A single methionine, on a loop of the bacterial ascorbate-specific phosphotransferase enzyme IIB component, draws side chains from both the first and second helices of a 63-residue minibinder. That enzyme component is our target.

Target sequence: MKTKVNILFVCGYGVGSSVMLQSVVQKALKKYSFEFEMEHTAAGEVGGFTGWADIYAISKKLIDVVSLDAGHGQYLIPIENIMDGETIGRQINEVVEAHFPEIISRT

Starting binder: SRKMAVRAEMLATLLEHGEYLTARMTRDFILEALDFEGVEFSEDEINDLIREFLTKRAALRAQ

Structure prediction before any mutation:
Amino acid sequence: MKTKVNILFVCGYGVGSSVMLQSVVQKALKKYSFEFEMEHTAAGEVGGFTGWADIYAISKKLIDVVSLDAGHGQYLIPIENIMDGETIGRQINEVVEAHFPEIISRT
Amino acid sequence: SRKMAVRAEMLATLLEHGEYLTARMTRDFILEALDFEGVEFSEDEINDLIREFLTKRAALRAQ
Repeated sequence: MKTKVNILFVCGYGVGSSVMLQSVVQKALKKYSFEFEMEHTAAGEVGGFTGWADIYAISKKLIDVVSLDAGHGQYLIPIENIMDGETIGRQINEVVEAHFPEIISRT
Repeated sequence: SRKMAVRAEMLATLLEHGEYLTARMTRDFILEALDFEGVEFSEDEINDLIREFLTKRAALRAQ
């Protein structure tokens, strides 16, 4: 049984962007009631995560460069502002509520 | 100005989340954030922001 969502972040500039984005989103997700794991990768390496990732949080400027072969319940969130963790977190939660309700804790 | 507002937002985000960033990693974040905002900084402006963040982080650590 699935117990958590796997979130992949795709940034363009390097590990500093990814570390910051993960920290910003992790703080925003604290108020929600589901388990998650986070990873990050470069646009050219996304294909290696298709067996792991449930949610792809991708810079909207990279969407056209990233080759996603979507299928099997994978969901894409275009990132508008990497400093706006509240918006990104809300979008992630909306996907979880709609498509992964079994992982949501009610306690 | 919008440029100054974006600068302030970046600095605040760095101070809240950037405890372990190197100067190089700080630059990565600034470049990505500027790209999202559609705002351009000169190299001097980027370097000034990096230095301000690192200086303020060091001052906070000393408290």

The methionine is the target's Met83. The binder's first helix also lies against target Met20 and Lys27, while its second runs past the target loop spanning Cys11 to Gly14. All structures and binding effects here are computed, not measured.

## Step 1: Methionine at 28

The mutation is p.Asp28Met, and the predicted verdict is weaker binding. On the binder's second helix, Asp28 hydrogen-bonds to the backbone of target Gly16 and, through its own backbone, to target Ser17. Methionine only rests against target Tyr13, suggesting that a greasy side chain is a poor substitute at this polar spot. The starting design stays.

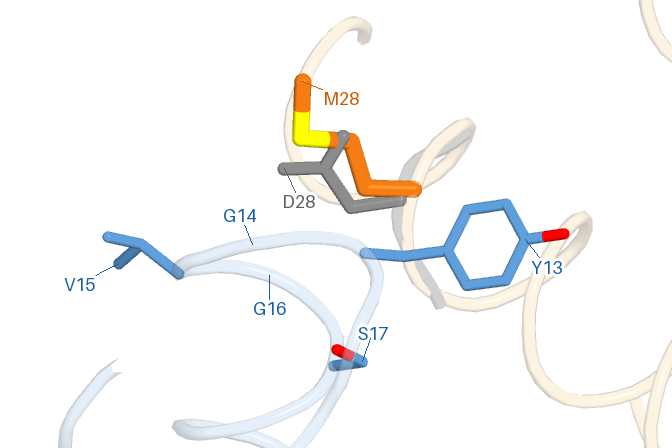
Binder p.Asp28Met, with the old side chain gray, the new one orange, and target residues Tyr13 through Ser17 blue. The close-ups each come from a single predicted structure, whose polar contacts are dashed; the text goes by what most predictions agree on, which may be fewer bonds.

## Step 2: Leucine at 32

With p.Glu32Leu, the binder is predicted to bind about as before. Glu32, in the second helix, hydrogen-bonds to the target's Ser17 and the backbone of its Gly12 and Tyr13. Leucine gives up those bonds but still touches target Cys11 and Ile82. New hydrogen bonds elsewhere, including one from binder Asp35 to target Gly12, may compensate. The mutation is not kept.

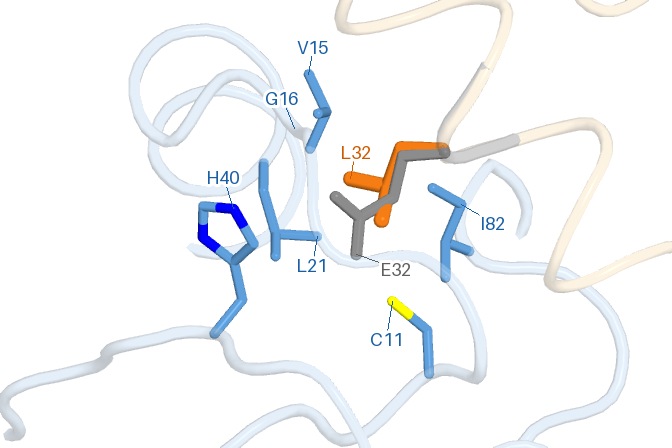
Binder p.Glu32Leu near target Cys11, His40 and Ile82, with the old binder laid onto the new pose.

## Step 3: Arginine at 9

Given p.Glu9Arg, predicted binding rises. This first-helix position leans on target Met83 both before and after, so the contacts don't explain the gain. One possibility is that a positive charge sits better near target Asp84 in this version of the binder. This becomes the best design so far.

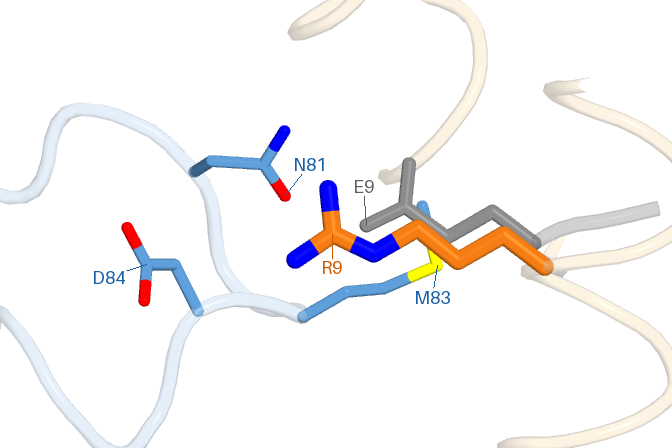
Binder p.Glu9Arg beside target Asn81, Met83 and Asp84.

## Step 4: Positions 10, 16 and 31

Consider p.Met10Val, p.Glu16Lys and p.Leu31Arg. Relative to the best design so far, modelled affinity is lowered. Binder Val10 still meets target Met83, and binder Arg31 still meets target Tyr13. The charge reversal at 16, however, replaces a salt bridge to target Lys27 with neighboring positive charges. That is a plausible cause, though not an isolated one.

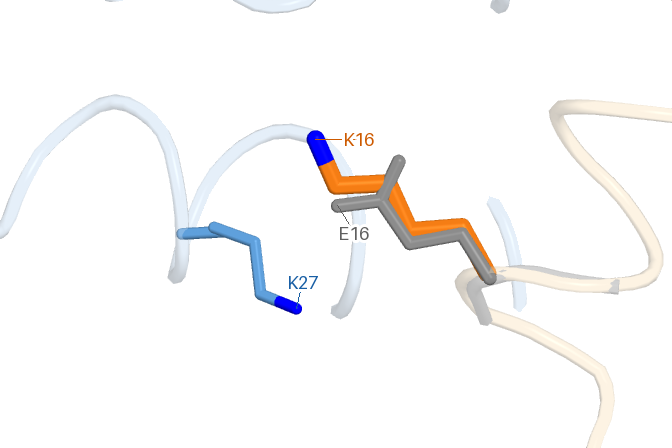
Binder p.Glu16Lys beside target Lys27.

## Step 5: Positions 25, 29 and 32

For p.Met25Val, p.Phe29Trp and p.Glu32Ile, the computed effect on binding is strongly unfavorable. All lie in the binder's second helix. The shorter valine only grazes target Val19, while tryptophan keeps phenylalanine's hydrophobic partners and adds target Leu21. Isoleucine loses glutamate's hydrogen bonds and meets target His40 instead. The combined changes in shape may unsettle how this helix sits.

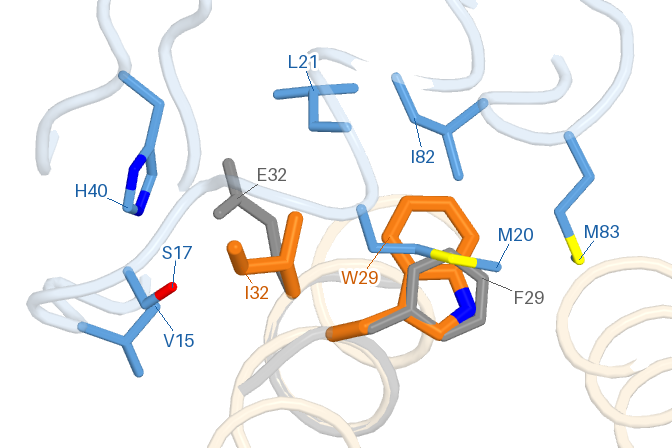
Binder p.Glu32Ile and p.Phe29Trp near target Met20, His40 and Ile82, with the old binder laid onto the new pose.

## Step 6: Valine at 13

The short version for p.Thr13Val: likely no change in predicted binding. Swapping a hydroxyl for a methyl keeps this first-helix residue against target Met83, although it loses touch with target Met20. The hydroxyl appears dispensable, but the mutation is not carried forward from this step.

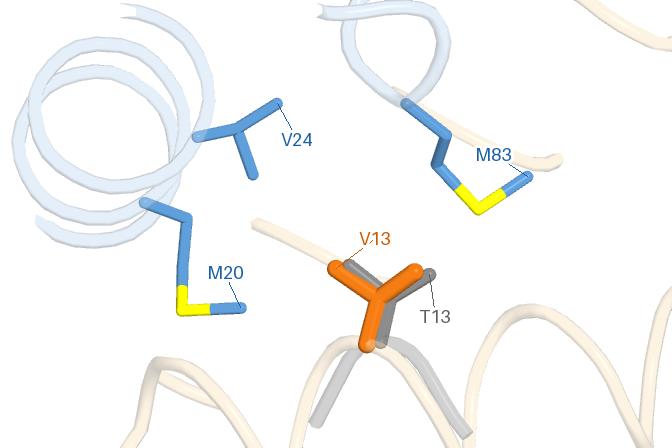
Binder p.Thr13Val with target Met20, Val24 and Met83.

## Step 7: Positions 16, 21 and 25

The mutations are p.Glu16Asp, p.Leu21Phe and p.Met25Gln, and the verdict is much weaker predicted binding. Aspartate keeps the negative charge but seems too short to bridge to target Lys27. Phenylalanine, in the binder's loop, adds contact with target Gly16, while the polar glutamine lets go of target Val19. Either loss could contribute.

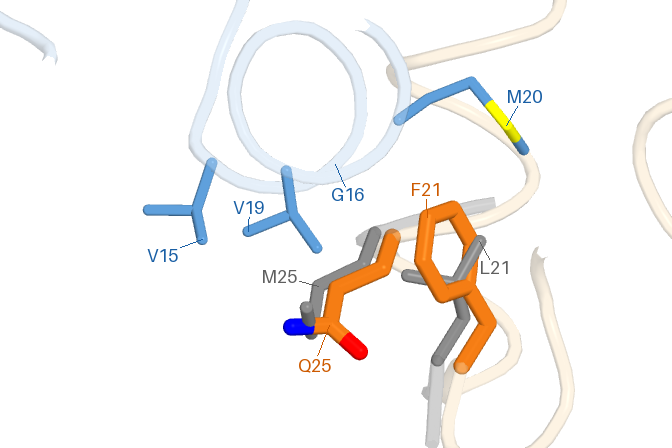
Binder p.Leu21Phe and p.Met25Gln with target Val15, Gly16, Val19 and Met20.

## Step 8: Positions 28, 32 and 36

Carrying p.Asp28Pro, p.Glu32Ser and p.Phe36Tyr, the binder is expected to bind less readily. Proline, which tends to strain helices, loses the backbone hydrogen bond to target Ser17. Serine bonds to that same residue but no longer to the target's loop backbone. Tyrosine gains a hydrogen bond to target Ser59, apparently too little to offset the rest.

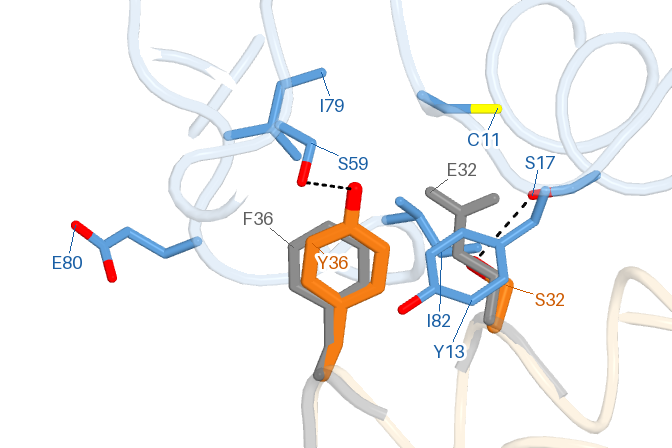
Binder p.Phe36Tyr and p.Glu32Ser near target Tyr13, Ser17 and Ser59.

## Step 9: Positions 9, 14 and 28

With p.Arg9Glu, p.Leu14Ile and p.Asp28Glu, modelled binding drops. Binder Glu28 hydrogen-bonds to the backbone of target Val15 and Gly16, so it seems to fit. Target Met20, though, loses contact with binder Thr13 and is only brushed by the new isoleucine. Looser packing there, or undoing the arginine from step 3, could be responsible.

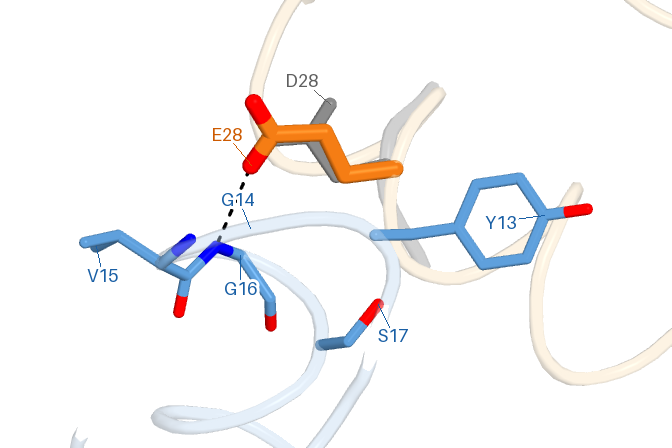
Binder p.Asp28Glu against target residues Tyr13 through Ser17.

## Step 10: Positions 31, 32 and 37

Take p.Leu31Glu, p.Glu32Leu and p.Glu37Asp. Predicted affinity falls far below that of the best design so far. Binder Glu31 scarcely reaches target Tyr13, the new leucine cannot make glutamate's hydrogen bonds, and binder Asp37 loses the bond to target Asn81. Leucine at 32 was tolerated alone, which points toward the other mutations or the combination.

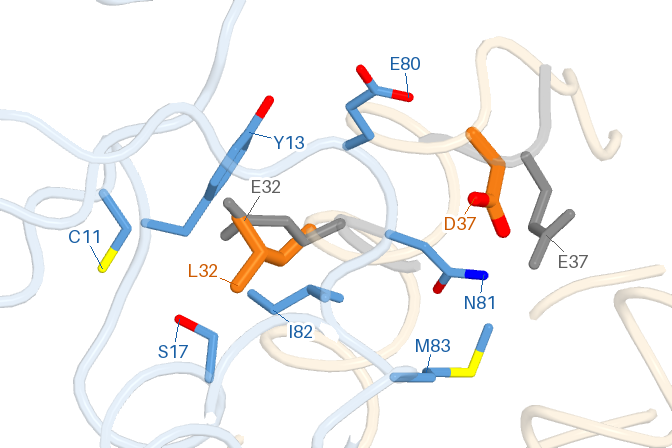
Binder p.Glu32Leu and p.Glu37Asp near target Cys11, Tyr13, Asn81 and Met83.

## Step 11: Positions 13, 26 and 36

The computed effect of p.Thr13Val, p.Thr26Val and p.Phe36Asp on binding is favorable. Binder Phe36 lay across the target's Ser59 and its Ile79 to Ile82 stretch. Aspartate covers less but hydrogen-bonds to the backbone of target Ile82, a natural role for a carboxylate beside a loop.

Binder Val13, neutral alone, still touches target Met83, and position 26 makes no lasting target contact with either side chain. The new bond is an appealing explanation, but the credit cannot be assigned. All three mutations join Arg9 in the best design so far.

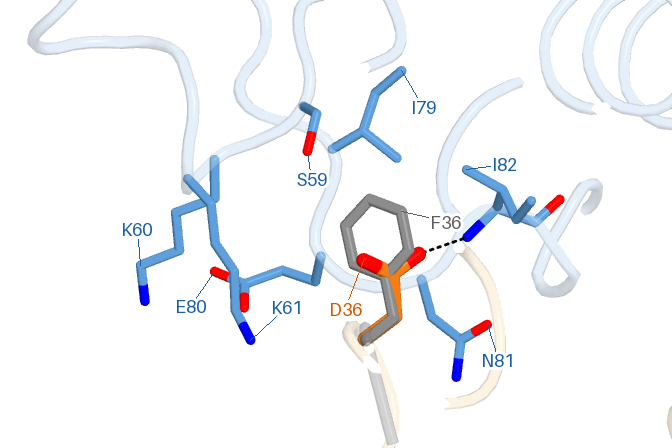
Binder p.Phe36Asp near target Ser59, Lys61, Glu80, Asn81 and Ile82.

## Step 12: Back to 28, 32 and 36

In brief, p.Asp28Gln, p.Glu32Val and p.Asp36Glu give much worse predicted binding. Glutamine and glutamate preserve the bonds to the backbone of target Gly16 and Ile82, respectively. But binder positions 28 and 32 stop hydrogen-bonding to target Ser17 and, along with binder Leu31, lose touch with target Tyr13. That broad retreat probably matters.

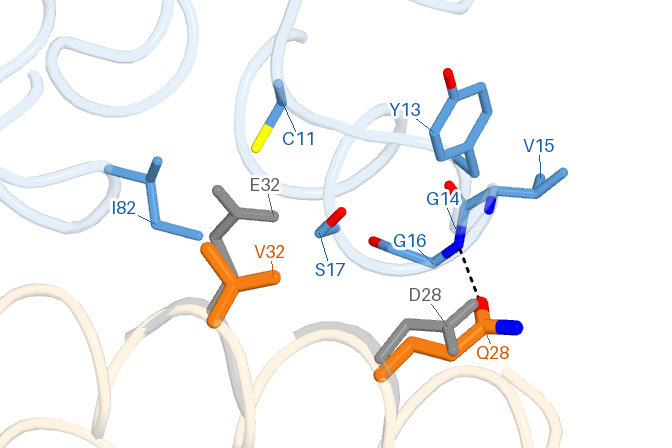
Binder p.Glu32Val and p.Asp28Gln near target Tyr13, Gly16, Ser17 and Ile82.

## Step 13: Positions 18, 31 and 33

The mutations are p.Gly18Trp, p.Leu31Val and p.Ala33Trp, and the predicted verdict is severely weakened binding. Beforehand, the binder's loop glycine grazes target Met20, the leucine meets target Tyr13, and the alanine sits against target Met83. The variant cannot be placed reliably, so its contacts are unknown. Tryptophans may simply be too bulky where such small residues stood.

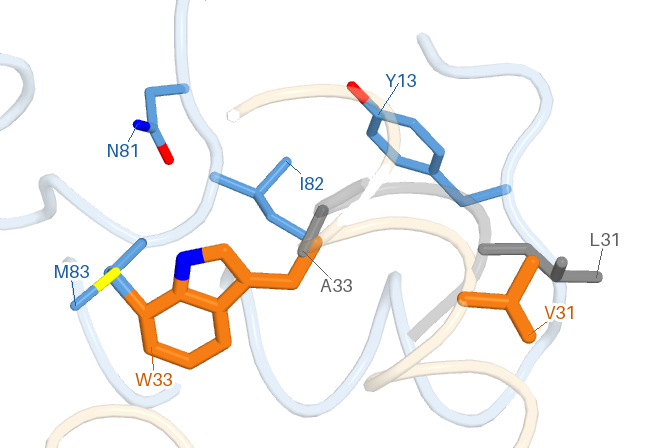
Binder p.Ala33Trp and p.Leu31Val with target Tyr13, Asn81, Ile82 and Met83.

## Step 14: Glutamate at 9

With p.Arg9Glu alone, the binder is expected to bind much as before. In the best design so far, Arg9 hydrogen-bonds to the backbone of target Met83. Glutamate loses that bond but keeps the packing. Arginine's earlier advantage therefore seems to depend on the rest of the binder. Arg9 stays.

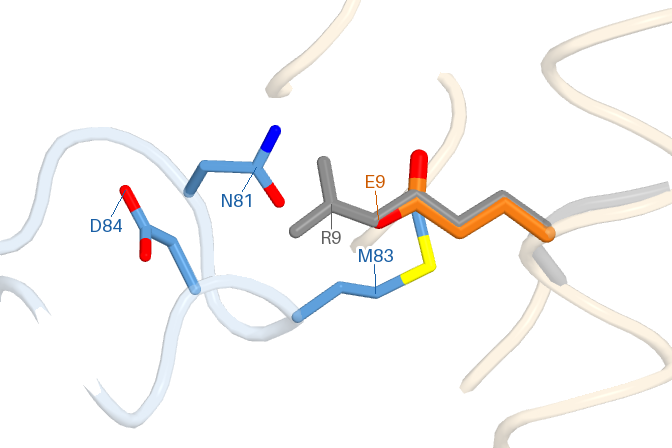
Binder p.Arg9Glu beside target Asn81, Met83 and Asp84.

## Step 15: Serine at 33

Given p.Ala33Ser, computed binding stays level. Serine is only a little larger than alanine and nestles against target Met83 from the same second-helix position. Its hydroxyl finds no hydrogen bond on the target, and alanine is retained.

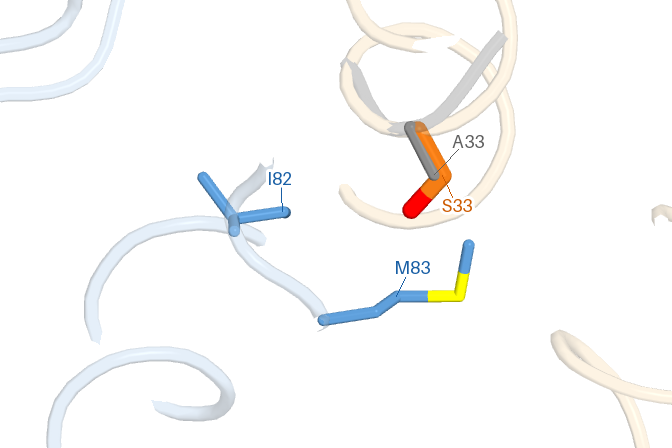
Binder p.Ala33Ser beside target Ile82 and Met83.

## Step 16: Positions 17, 32 and 36

Consider p.His17Gln, p.Glu32Met and p.Asp36Met. Modelled affinity is sharply lowered relative to the best design so far. In the first helix, glutamine keeps histidine's partners, including a hydrogen bond to target Ser23. Both methionines pack against the target, but the bonds to its Gly12, Tyr13, Ser17 and Ile82 disappear. Packing seems unable to replace so much polar anchoring at once.

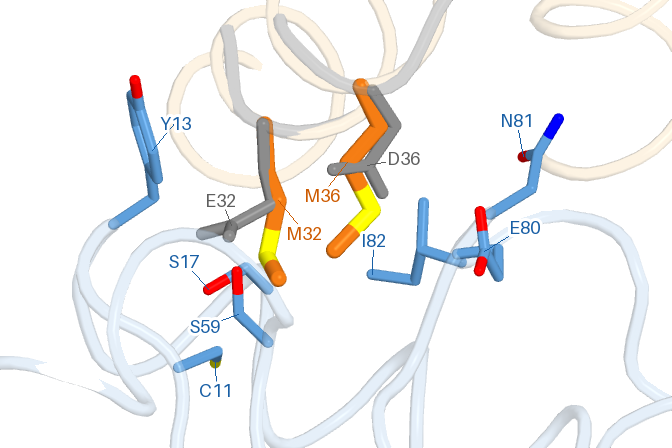
Binder p.Glu32Met and p.Asp36Met near target Tyr13, Ser17, Ser59 and Ile82.

## Step 17: Positions 16, 29 and 35

For p.Glu16Trp, p.Phe29Arg and p.Asp35Pro, the predicted effect on binding is highly unfavorable. No trustworthy arrangement of the complex emerges, so only the old contacts can guide us. The mutations remove the acids paired with target Lys27 and Lys61, and put a charge where phenylalanine met target Met20, Ile82 and Met83. Proline may also distort the binder's second helix.

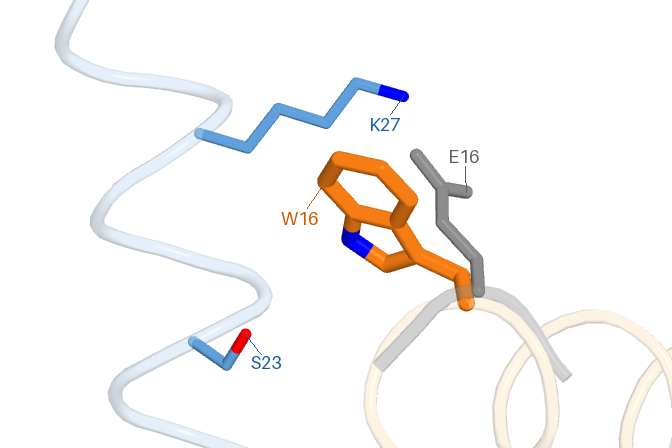
Binder p.Glu16Trp near target Ser23 and Lys27, with the variant laid onto the earlier design's pose.

## Step 18: Positions 28, 35 and 36

The short version for p.Asp28His, p.Asp35Trp and p.Asp36His: little change in expected binding. The histidines preserve the aspartates' bonds to the backbone of target Gly16 and Ile82, adding others to target Val15 and Ser59. Tryptophan gives up the salt bridge to target Lys61 but still lies against it and reaches target Leu62. Hydrogen bonding may count for more than charge here. These mutations are not adopted.

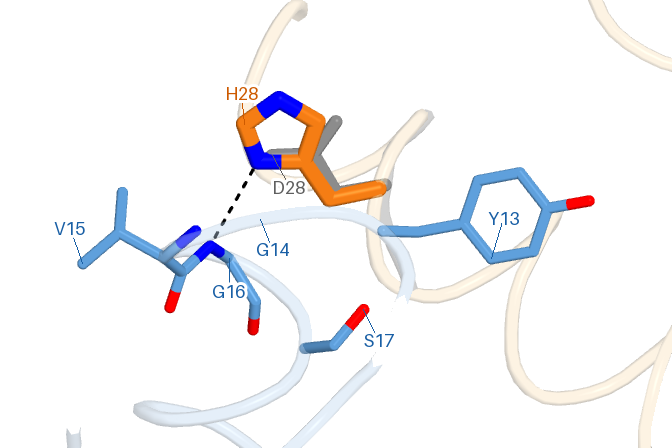
Binder p.Asp28His against target residues Tyr13 through Ser17.

## Step 19: Positions 9, 37 and 54

The mutations are p.Arg9Glu, p.Glu37Asn and p.Leu54Phe, and the predicted verdict is neutral for binding. Binder position 9 again loses its bond to the backbone of target Met83. Asparagine no longer touches that methionine but keeps the hydrogen bond to target Asn81. Position 54, in the binder's third helix, has no consistent target contact either way. The best design so far stands.

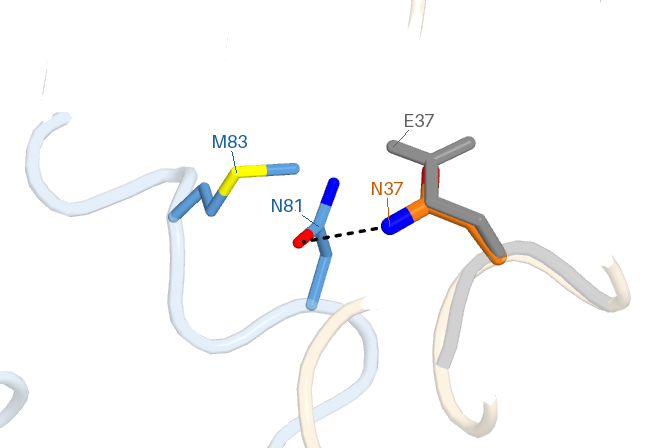
Binder p.Glu37Asn beside target Asn81 and Met83.

## What this target wants

The overall best design comes from step 11 and carries p.Glu9Arg, p.Thr13Val, p.Thr26Val and p.Phe36Asp. Its predicted binding is far better than the starting binder's, and its interface is modelled with confidence.

Final binder: SRKMAVRARMLAVLLEHGEYLTARMVRDFILEALDDEGVEFSEDEINDLIREFLTKRAALRAQ

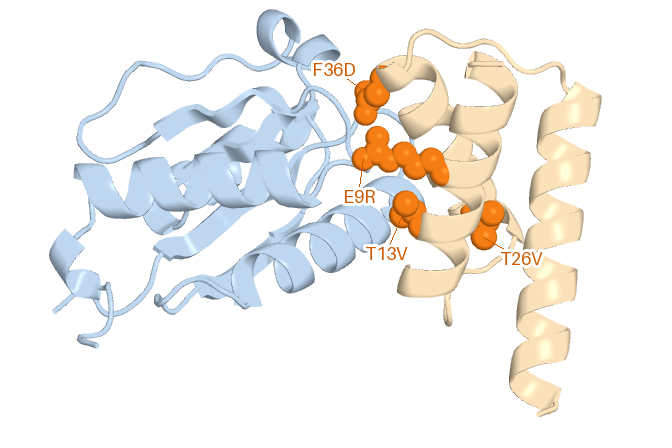
The final complex, with the target pale blue, the binder pale orange, and side chains that differ from the start as orange spheres.

The predictions favor hydrophobic cover for the target's Val19, Met20, Ile82 and Met83, supplied by binder Met10, Val13, Leu14, Leu21, Met25 and Phe29, with a small alanine or serine at 33. Binder Leu31 covers target Tyr13.

Around that patch, they favor hydrogen-bonding side chains on the binder: aspartate or histidine at 28 and 36, glutamate at 32, and glutamate or asparagine at 37. Binder His17 bonds to target Ser23, while binder Glu16 and Asp35 pair with target Lys27 and Lys61, though the latter salt bridge appears replaceable. Arginine at binder position 9 helps in one setting and makes little difference in another.

On the binder, the predictions argue against methionine at 28. More tentatively, since these mutations came in groups, they discourage shortening or reversing the acid at 16, bulk at 18 and 33, charge at 29 and 31, and proline in the second helix. Leucine alone can stand in for Glu32, but every combination that replaces this glutamate is predicted to bind worse.